# Recognition of a helical face on an Asp/Glu/hydantoin racemase

A methionine lay at the centre of this site on an Asp/Glu/hydantoin racemase from Phycisphaerae, its flexible, nonpolar side chain projecting from a helix that also carried two arginines. An 82-residue minibinder set its β-strands against that helix. All structures and binding effects described here were computed, and none was measured.

Target sequence: MQRQKRITFIHTSPTMIPVFSGLAGQLLTGVQVLHMVDEALLMDITSFQQVPKATLKRAVLHVLNADQAGTDLIMVTCSSIGPAVQIAGQLINTPVLRVDEPMAELAVKTGARIGVLATLPSTLIPTTELIHGKAKAISREIQLKTDLCQGAFAAIISGDSQTHDMIVRSAILRMAQEVDVIVLAQASMARVADSIPKGQVRTPILSSPRPAVERAALILGCGNA

Starting binder sequence: MKILFAERHPERGHLYASAEENGVEFNAVAFYLGDDPDLDVDDRDDDDYEVKVFGPDGRELRISRAYARRIVRAAKEYLRAQ

Backbone model:
Amino acid sequence: MQRQKRITFIHTSPTMIPVFSGLAGQLLTGVQVLHMVDEALLMDITSFQQVPKATLKRAVLHVLNADQAGTDLIMVTCSSIGPAVQIAGQLINTPVLRVDEPMAELAVKTGARIGVLATLPSTLIPTTELIHGKAKAISREIQLKTDLCQGAFAAIISGDSQTHDMIVRSAILRMAQEVDVIVLAQASMARVADSIPKGQVRTPILSSPRPAVERAALILGCGNA
Amino acid sequence: MKILFAERHPERGHLYASAEENGVEFNAVAFYLGDDPDLDVDDRDDDDYEVKVFGPDGRELRISRAYARRIVRAAKEYLRAQ
């Protein structure tokens, strides 16, 4: 008799629940899905250029709480607090996955010139450090180019999705001329990439949610991954 | 003002520009307000755009109509040279 596996997602925004529930329904057949959300973390992530230590500590505590409650895998879905995964993982036996790790691994395998697009400054340092770590792990020299898509985040939080999408789209088009692979540091940017007509951009564009859930399927031993 | 990159959006021909002036980079979006979205960009009045500008800290900047016109004109010149 096969015991039902459990995955726990840790979010900073409730808007991520339908995204990961949808992917889990597709890729994690038979797995119980739980969501933990702490919106207060999002306030710090948007207010500071660097995530405060106290904020990161609270993210670590959420991982430890999920472990203590019982789960087979924990995934942290916010890139800005991704460093909490390495810290918490040293304290527990349950696997802990940061959402952007499979994307970063694929990026360094895809090419040496890597463009990183973000809309929040607090995401940029954790994302670039992760990519450098993955490059070092496979002994590959890489060149990172970054773009903060200035104005896109201010636009989206004010409800101006058209301005957000124009800024992000243009950043993708500009970056594609200069790199071998583009990494979208925040899940919200993938929708903009999907709107670009097929063939307009030949440079591969990577996002985090689907590769992360695919990795979760492998870790959990799902039958149809 | 130096335009670093500009793009004509396929929907309605709105304009995007990444620009630099006096060592400060900014992003600008210019939404065409005219009645004929099929009108060629060079035939559109530079004053027929609503322009939003975002500075290095990501905040929207308040700009004059004259500055908005300069941005639109410069973006058009960049695109013409492509």

Residues numbered above 100 belong to the target, and all others to the binder. Initially, His9, His14, Val29 and Phe31 surrounded the methionine, Met166. On one side, Phe5 lay against Ser170, Leu173 and Arg174. On the other, Phe54 covered Gly151, Thr163 and Ile167, and Lys52 paired with Asp160. Each variant was built on, and compared with, the best design so far, called the parent.

## 1. H9F and V24I

With H9F and V24I, interaction with the target was predicted to be favoured. Phe9, on the first strand, kept the histidine's contacts with Met166 and Arg169, although Pro10 lost its contact with Arg169. A phenyl ring plausibly suited the thioether and the arginine's aliphatic stem better. Position 24 made no steady contact, but its contribution could not be separated. This variant became the parent.

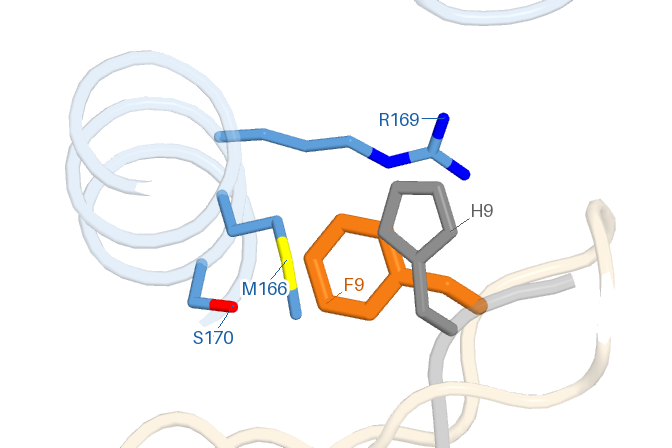
H9F beside Met166, Arg169 and Ser170, with the old side chain gray, the new one orange and the target's residues blue. The close-ups each come from a single predicted structure, whose polar contacts are dashed; a bond that most other predictions lack is treated as absent in the text.

## 2. F5H, P56H and G58Q

The variant carrying F5H, P56H and G58Q was predicted to bind far more weakly, and no reliable complex emerged. Histidine offered Leu173 a more polar ring, while the other mutations altered a loop whose backbone had hydrogen-bonded to Gln150. Replacing proline and glycine may have reshaped that loop.

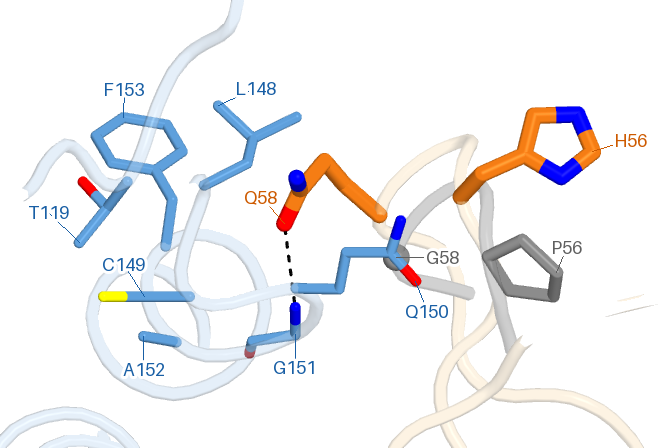
G58Q and P56H near Cys149, Gln150 and Gly151.

## 3. F31T and K52H

Prediction placed F31T with K52H far below the parent, with no dependable binding geometry. Threonine probably could not span Gln162, Thr163 and Met166 as Phe31 had from the third strand. Histidine, shorter than lysine and mostly neutral, was an unlikely substitute in the salt bridge to Asp160.

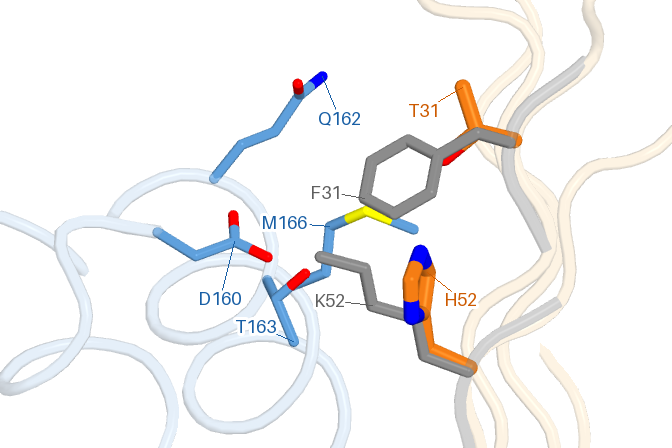
F31T and K52H laid onto the parent's pose, near Asp160, Gln162, Thr163 and Met166.

## 4. Y16M and G58L

Under Y16M and G58L, predicted affinity fell sharply. Met16, on the second strand, still touched Ile167 and Ser170. Leu58 reached Pro121, but the backbone hydrogen bonds from positions 56 and 58 to Gln150 disappeared. Either the disturbed loop or the missing aromatic ring could have been responsible.

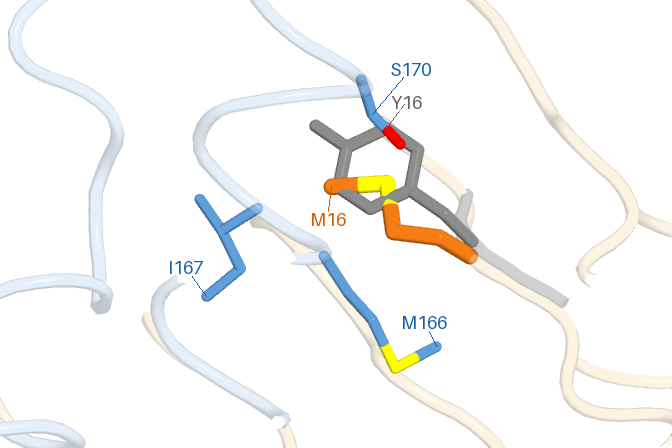
Y16M beside Met166, Ile167 and Ser170.

## 5. E7R, F9I, Y16Q and P56Q

With E7R, F9I, Y16Q and P56Q, the modelled interaction was strongly disfavoured, and the binder's placement became uncertain. Glu7 had formed a salt bridge with Arg169 and a hydrogen bond with Ser170, so arginine there risked repulsion. Two aromatic rings and the loop proline were also removed, leaving the cause unresolved.

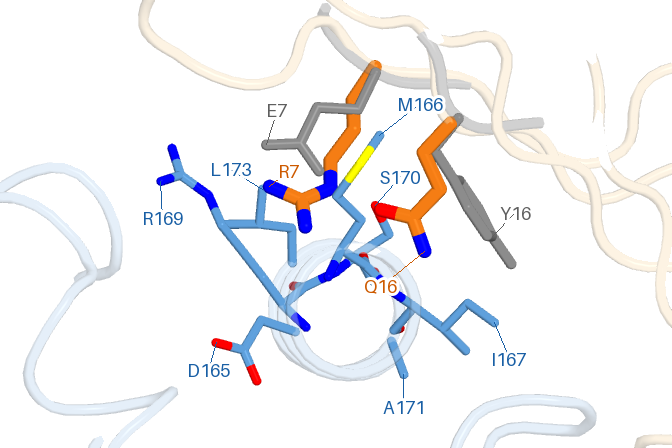
E7R and Y16Q laid onto the parent's pose, near Ile167, Arg169, Ser170 and Leu173.

## 6. F5E and F31L

The F5E and F31L variant was expected to bind much less well, and yielded no trustworthy complex. Glutamate might have paired with Arg174, but it replaced a ring that also covered the nonpolar Leu173. Leucine preserved hydrophobicity near Met166 without the flat face of Phe31.

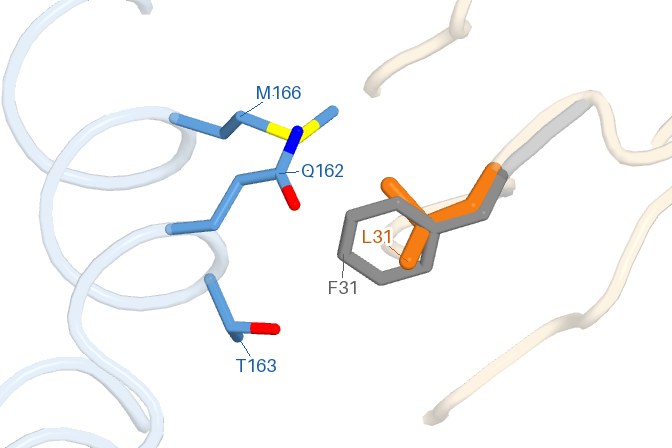
F31L laid onto the parent's pose, near Gln162, Thr163 and Met166.

## 7. H14N and Y16F

H14N with Y16F ranked above the parent in predicted binding. Asn14 still touched Met166, and Phe16 still rested on Ile167 and Ser170, so the contacts did not explain the gain. Shedding a hydroxyl with no evident target partner may have made the ring easier to bury. Both mutations were carried forward.

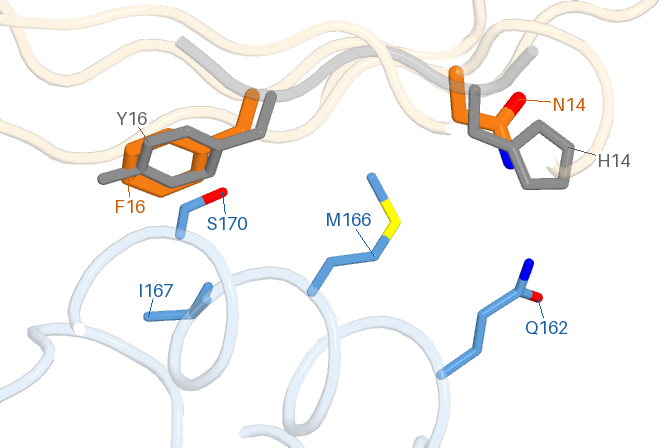
Y16F and H14N beside Gln162, Met166, Ile167 and Ser170.

## 8. L15R and F31E

Under L15R and F31E, computed affinity dropped steeply. Position 15 only grazed Met166 with either side chain. Glu31 lost the ring's hold on Gln162, Thr163 and Met166, and the hydrogen bond from Ser18 to Arg174 also vanished. A carboxylate was probably ill suited to this uncharged patch.

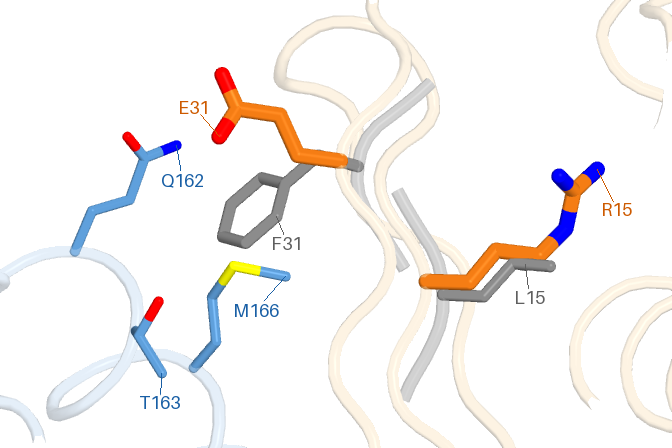
F31E and L15R near Gln162, Thr163 and Met166.

## 9. L4A and F16T

With L4A and F16T, the predicted interaction was disfavoured. Thr16 hydrogen-bonded to Ser170 and touched Met166 but no longer reached Ile167, and Ser18 lost its bond to Arg174. Position 4 remained marginal to the interface. The new polar contact apparently did not repay the lost nonpolar cover.

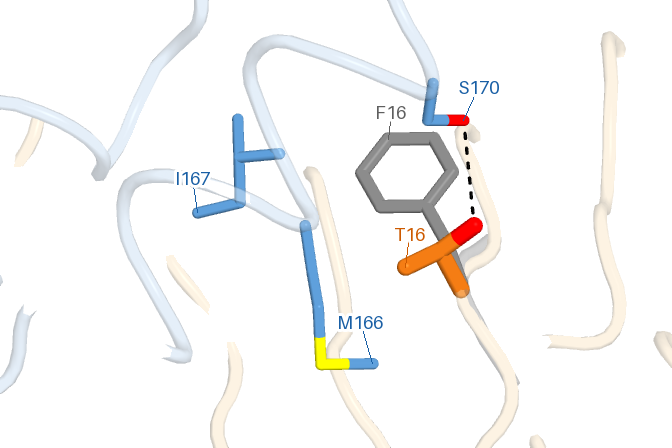
F16T beside Met166, Ile167 and Ser170.

## 10. F31D and F54H

The F31D and F54H variant was predicted to bind far worse, with no convincing arrangement on the target. Both phenylalanines had lain against Thr163, and Phe54, on the fourth strand, also covered Gly151 and Ile167. More polar replacements presumably made this surface costlier to strip of water.

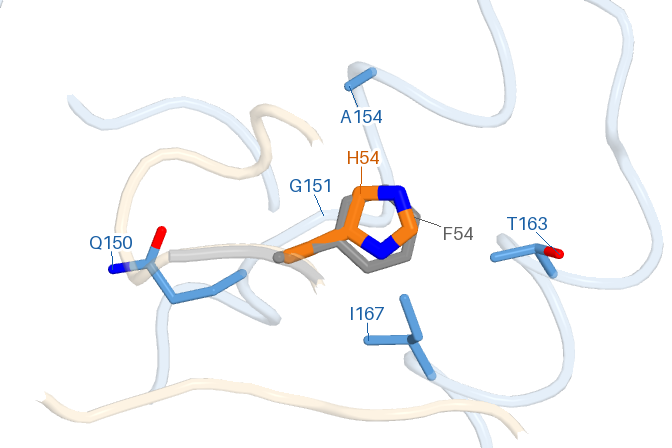
F54H laid onto the parent's pose, near Gly151, Ala154, Thr163 and Ile167.

## 11. F31L, K52N, F54L and P56L

Prediction put F31L, K52N, F54L and P56L together well below the parent, leaving the complex ill defined. The leucines at 31 and 54 retained nonpolar character but not aromatic shape. Asn52 offered Asp160 no charge, and Leu56 altered the loop beside Gln150. Any of these could have contributed.

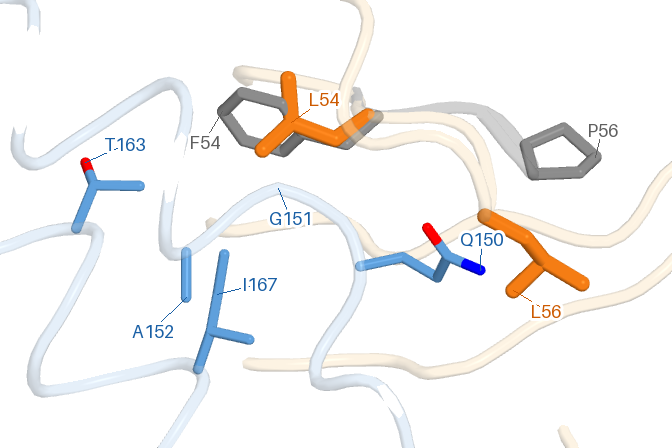
F54L and P56L laid onto the parent's pose, near Gln150, Gly151, Thr163 and Ile167.

## 12. E7Y, S18D and E25R

Under E7Y, S18D and E25R, predicted affinity rose. In this parent, Glu7 had merely touched Leu173; tyrosine kept that contact and hydrogen-bonded to Gln200. Asp18 turned the serine's hydrogen bond to Arg174 into a salt bridge, although Arg25 brought a like charge nearby. Elsewhere, Glu11 paired with Arg169 and the Gly55 backbone bonded to Gln150. These gains seemingly outweighed any repulsion, and the variant became the parent.

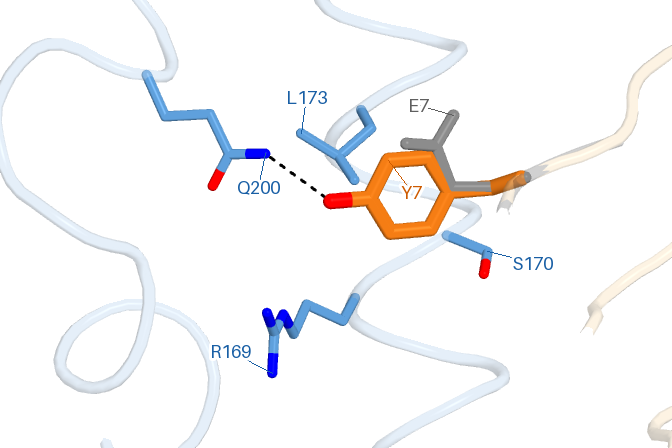
E7Y beside Arg169, Ser170, Leu173 and Gln200.

## 13. F5Y, F9Q, D18E and F31M

With F5Y, F9Q, D18E and F31M, the modelled interaction was essentially unaffected. Tyr5 retained only Arg174, Gln9 only Met166, and Met31 only Gln162 and Thr163. Glu18 preserved the salt bridge, and Arg25 no longer crowded Arg174. Tyr7 left Gln200 to contact Met166 and hydrogen-bond to Arg169, perhaps offsetting the losses. The parent was retained.

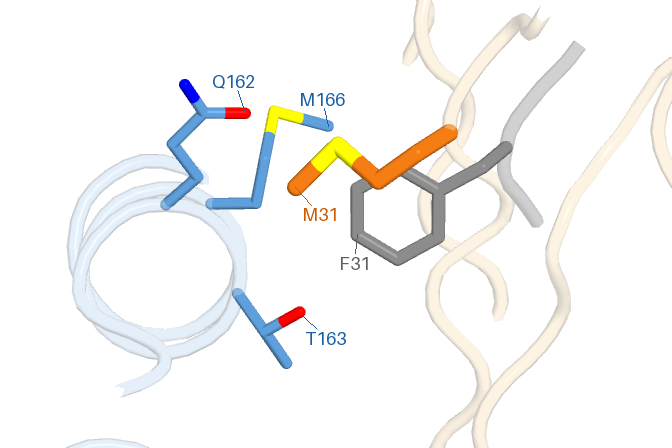
F31M beside Gln162, Thr163 and Met166.

## 14. F9D, E11M, D18S and S64T

The variant with F9D, E11M, D18S and S64T was expected to bind less well. Met11 and Ser18 gave up the salt bridges to Arg169 and Arg174, while Asp9 touched Met166 without pairing with Arg169. Position 64 stayed off the interface. Tyr7 and Phe16 gained contact with Met166, but Asn14 lost it, and the Tyr7–Gln200 and Val29–Thr163 contacts lapsed. Weaker engagement of both arginines was a plausible cause.

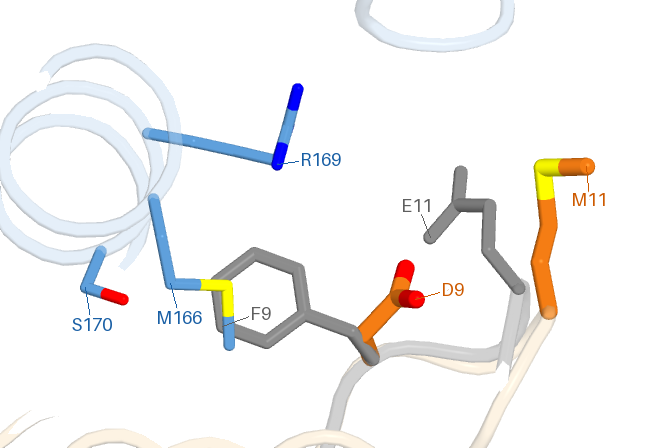
F9D and E11M near Met166, Arg169 and Ser170.

## 15. R25H and G55F

R25H with G55F fell far below the parent in predicted binding, and gave no credible complex. Removing a positive charge near Arg174 seemed unlikely to hurt, so suspicion fell on Gly55. Its backbone had bonded to Gln150, possibly in a conformation that phenylalanine could not easily adopt.

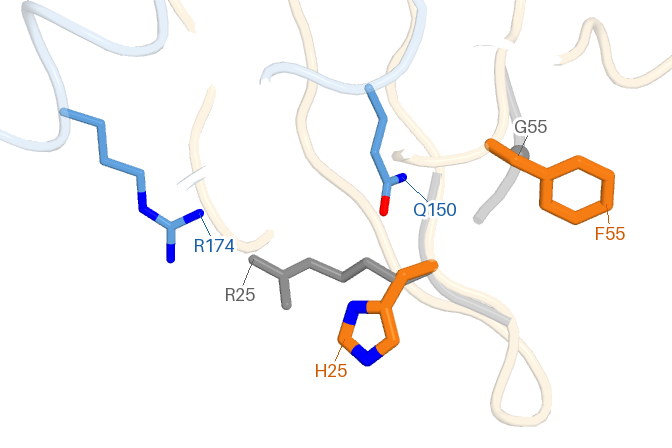
R25H and G55F laid onto the parent's pose, near Gln150 and Arg174.

## 16. F26N and F31H

Under F26N and F31H, computed affinity declined sharply, and the binding mode was uncertain. His31 brought a smaller, polar ring to the patch beside Met166. Phe26 had only brushed Gln150, but it may have supported the binder's own fold.

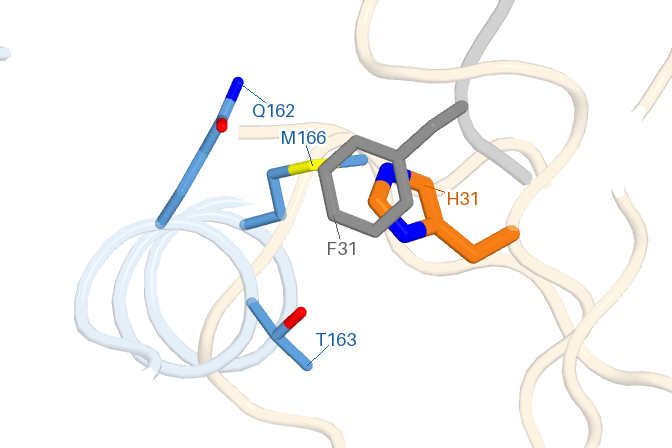
F31H laid onto the parent's pose, near Gln162, Thr163 and Met166.

## 17. I3V, D18M, Y32W and E60R

With I3V, D18M, Y32W and E60R, the predicted interaction was favoured. Met18 replaced the salt bridge with packing against Arg174, and Arg25 was no longer close to that charge. An arginine offers a nonpolar stem as well as a charged tip, which may explain why methionine was accommodated. Positions 3, 32 and 60 made no steady contact, though indirect effects remained possible. All four mutations were kept.

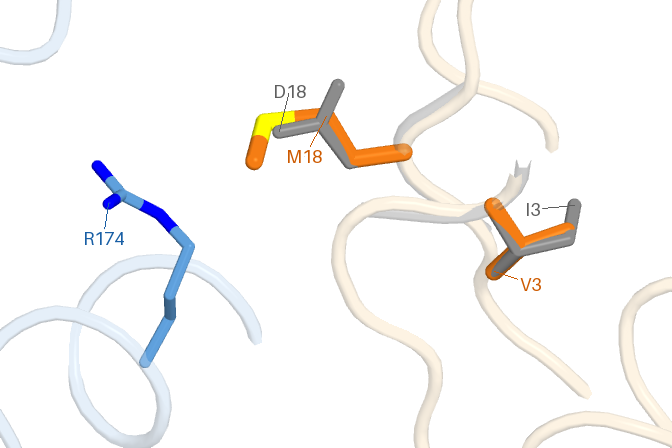
D18M and I3V near Arg174.

## 18. F5Y, E11Q and F31H

The F5Y, E11Q and F31H variant was predicted to bind more weakly. Tyr5 lost Leu173, and neutral Gln11 lost the salt bridge to Arg169. His31 touched Gln162 and hydrogen-bonded to Thr163 but no longer met Met166. Histidine could therefore fit here, although its hydrogen bond apparently did not offset the combined losses.

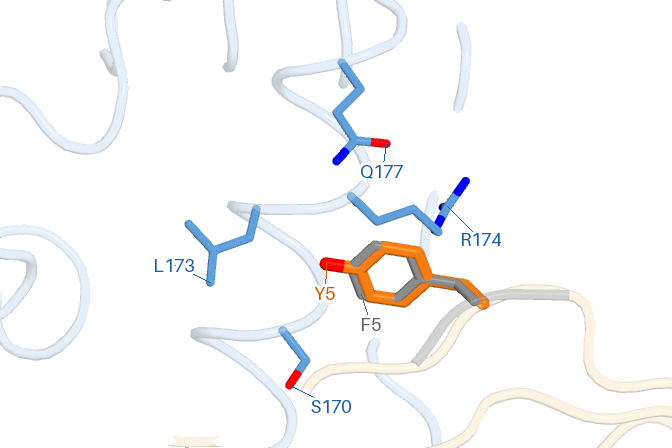
F5Y beside Ser170, Leu173, Arg174 and Gln177.

## What the target favoured

Variant 17 was the best overall, with a confidently modelled interface and predicted binding far better than at the start.

Final binder sequence: MKVLFAYRFPERGNLFAMAEENGIRFNAVAFWLGDDPDLDVDDRDDDDYEVKVFGPDGRRLRISRAYARRIVRAAKEYLRAQ

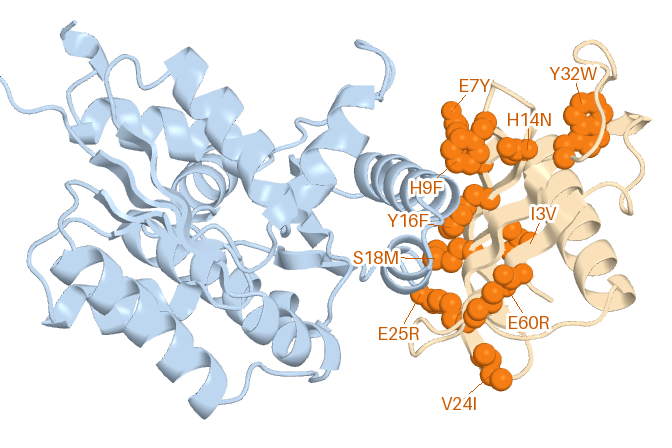
The final complex, with the target pale blue, the binder pale orange and side chains that differ from the start as orange spheres.

Because mutations always came in groups, the preferences at single positions remained inferences. The predictions favoured broad nonpolar cover of the helix: Phe9, Val29 and Phe31 around Met166, Phe16 and Phe54 over Ile167, and Phe5 and Tyr7 against Leu173. Gln9 and Met31 were tolerated in one combination, so these rings were not all indispensable.

Around that core, the predictions favoured an acid at 11 for Arg169, a base at 52 for Asp160, and backbone-mediated hydrogen bonds joining Asn27 and Gly55 to Gln150. Position 18 could meet Arg174 with either an acid or a methionine. They weighed against acidic or small polar replacements for the phenylalanines, especially Phe31, against a positive charge facing Arg169, and against replacing the glycines or proline of the loop beside Gln150.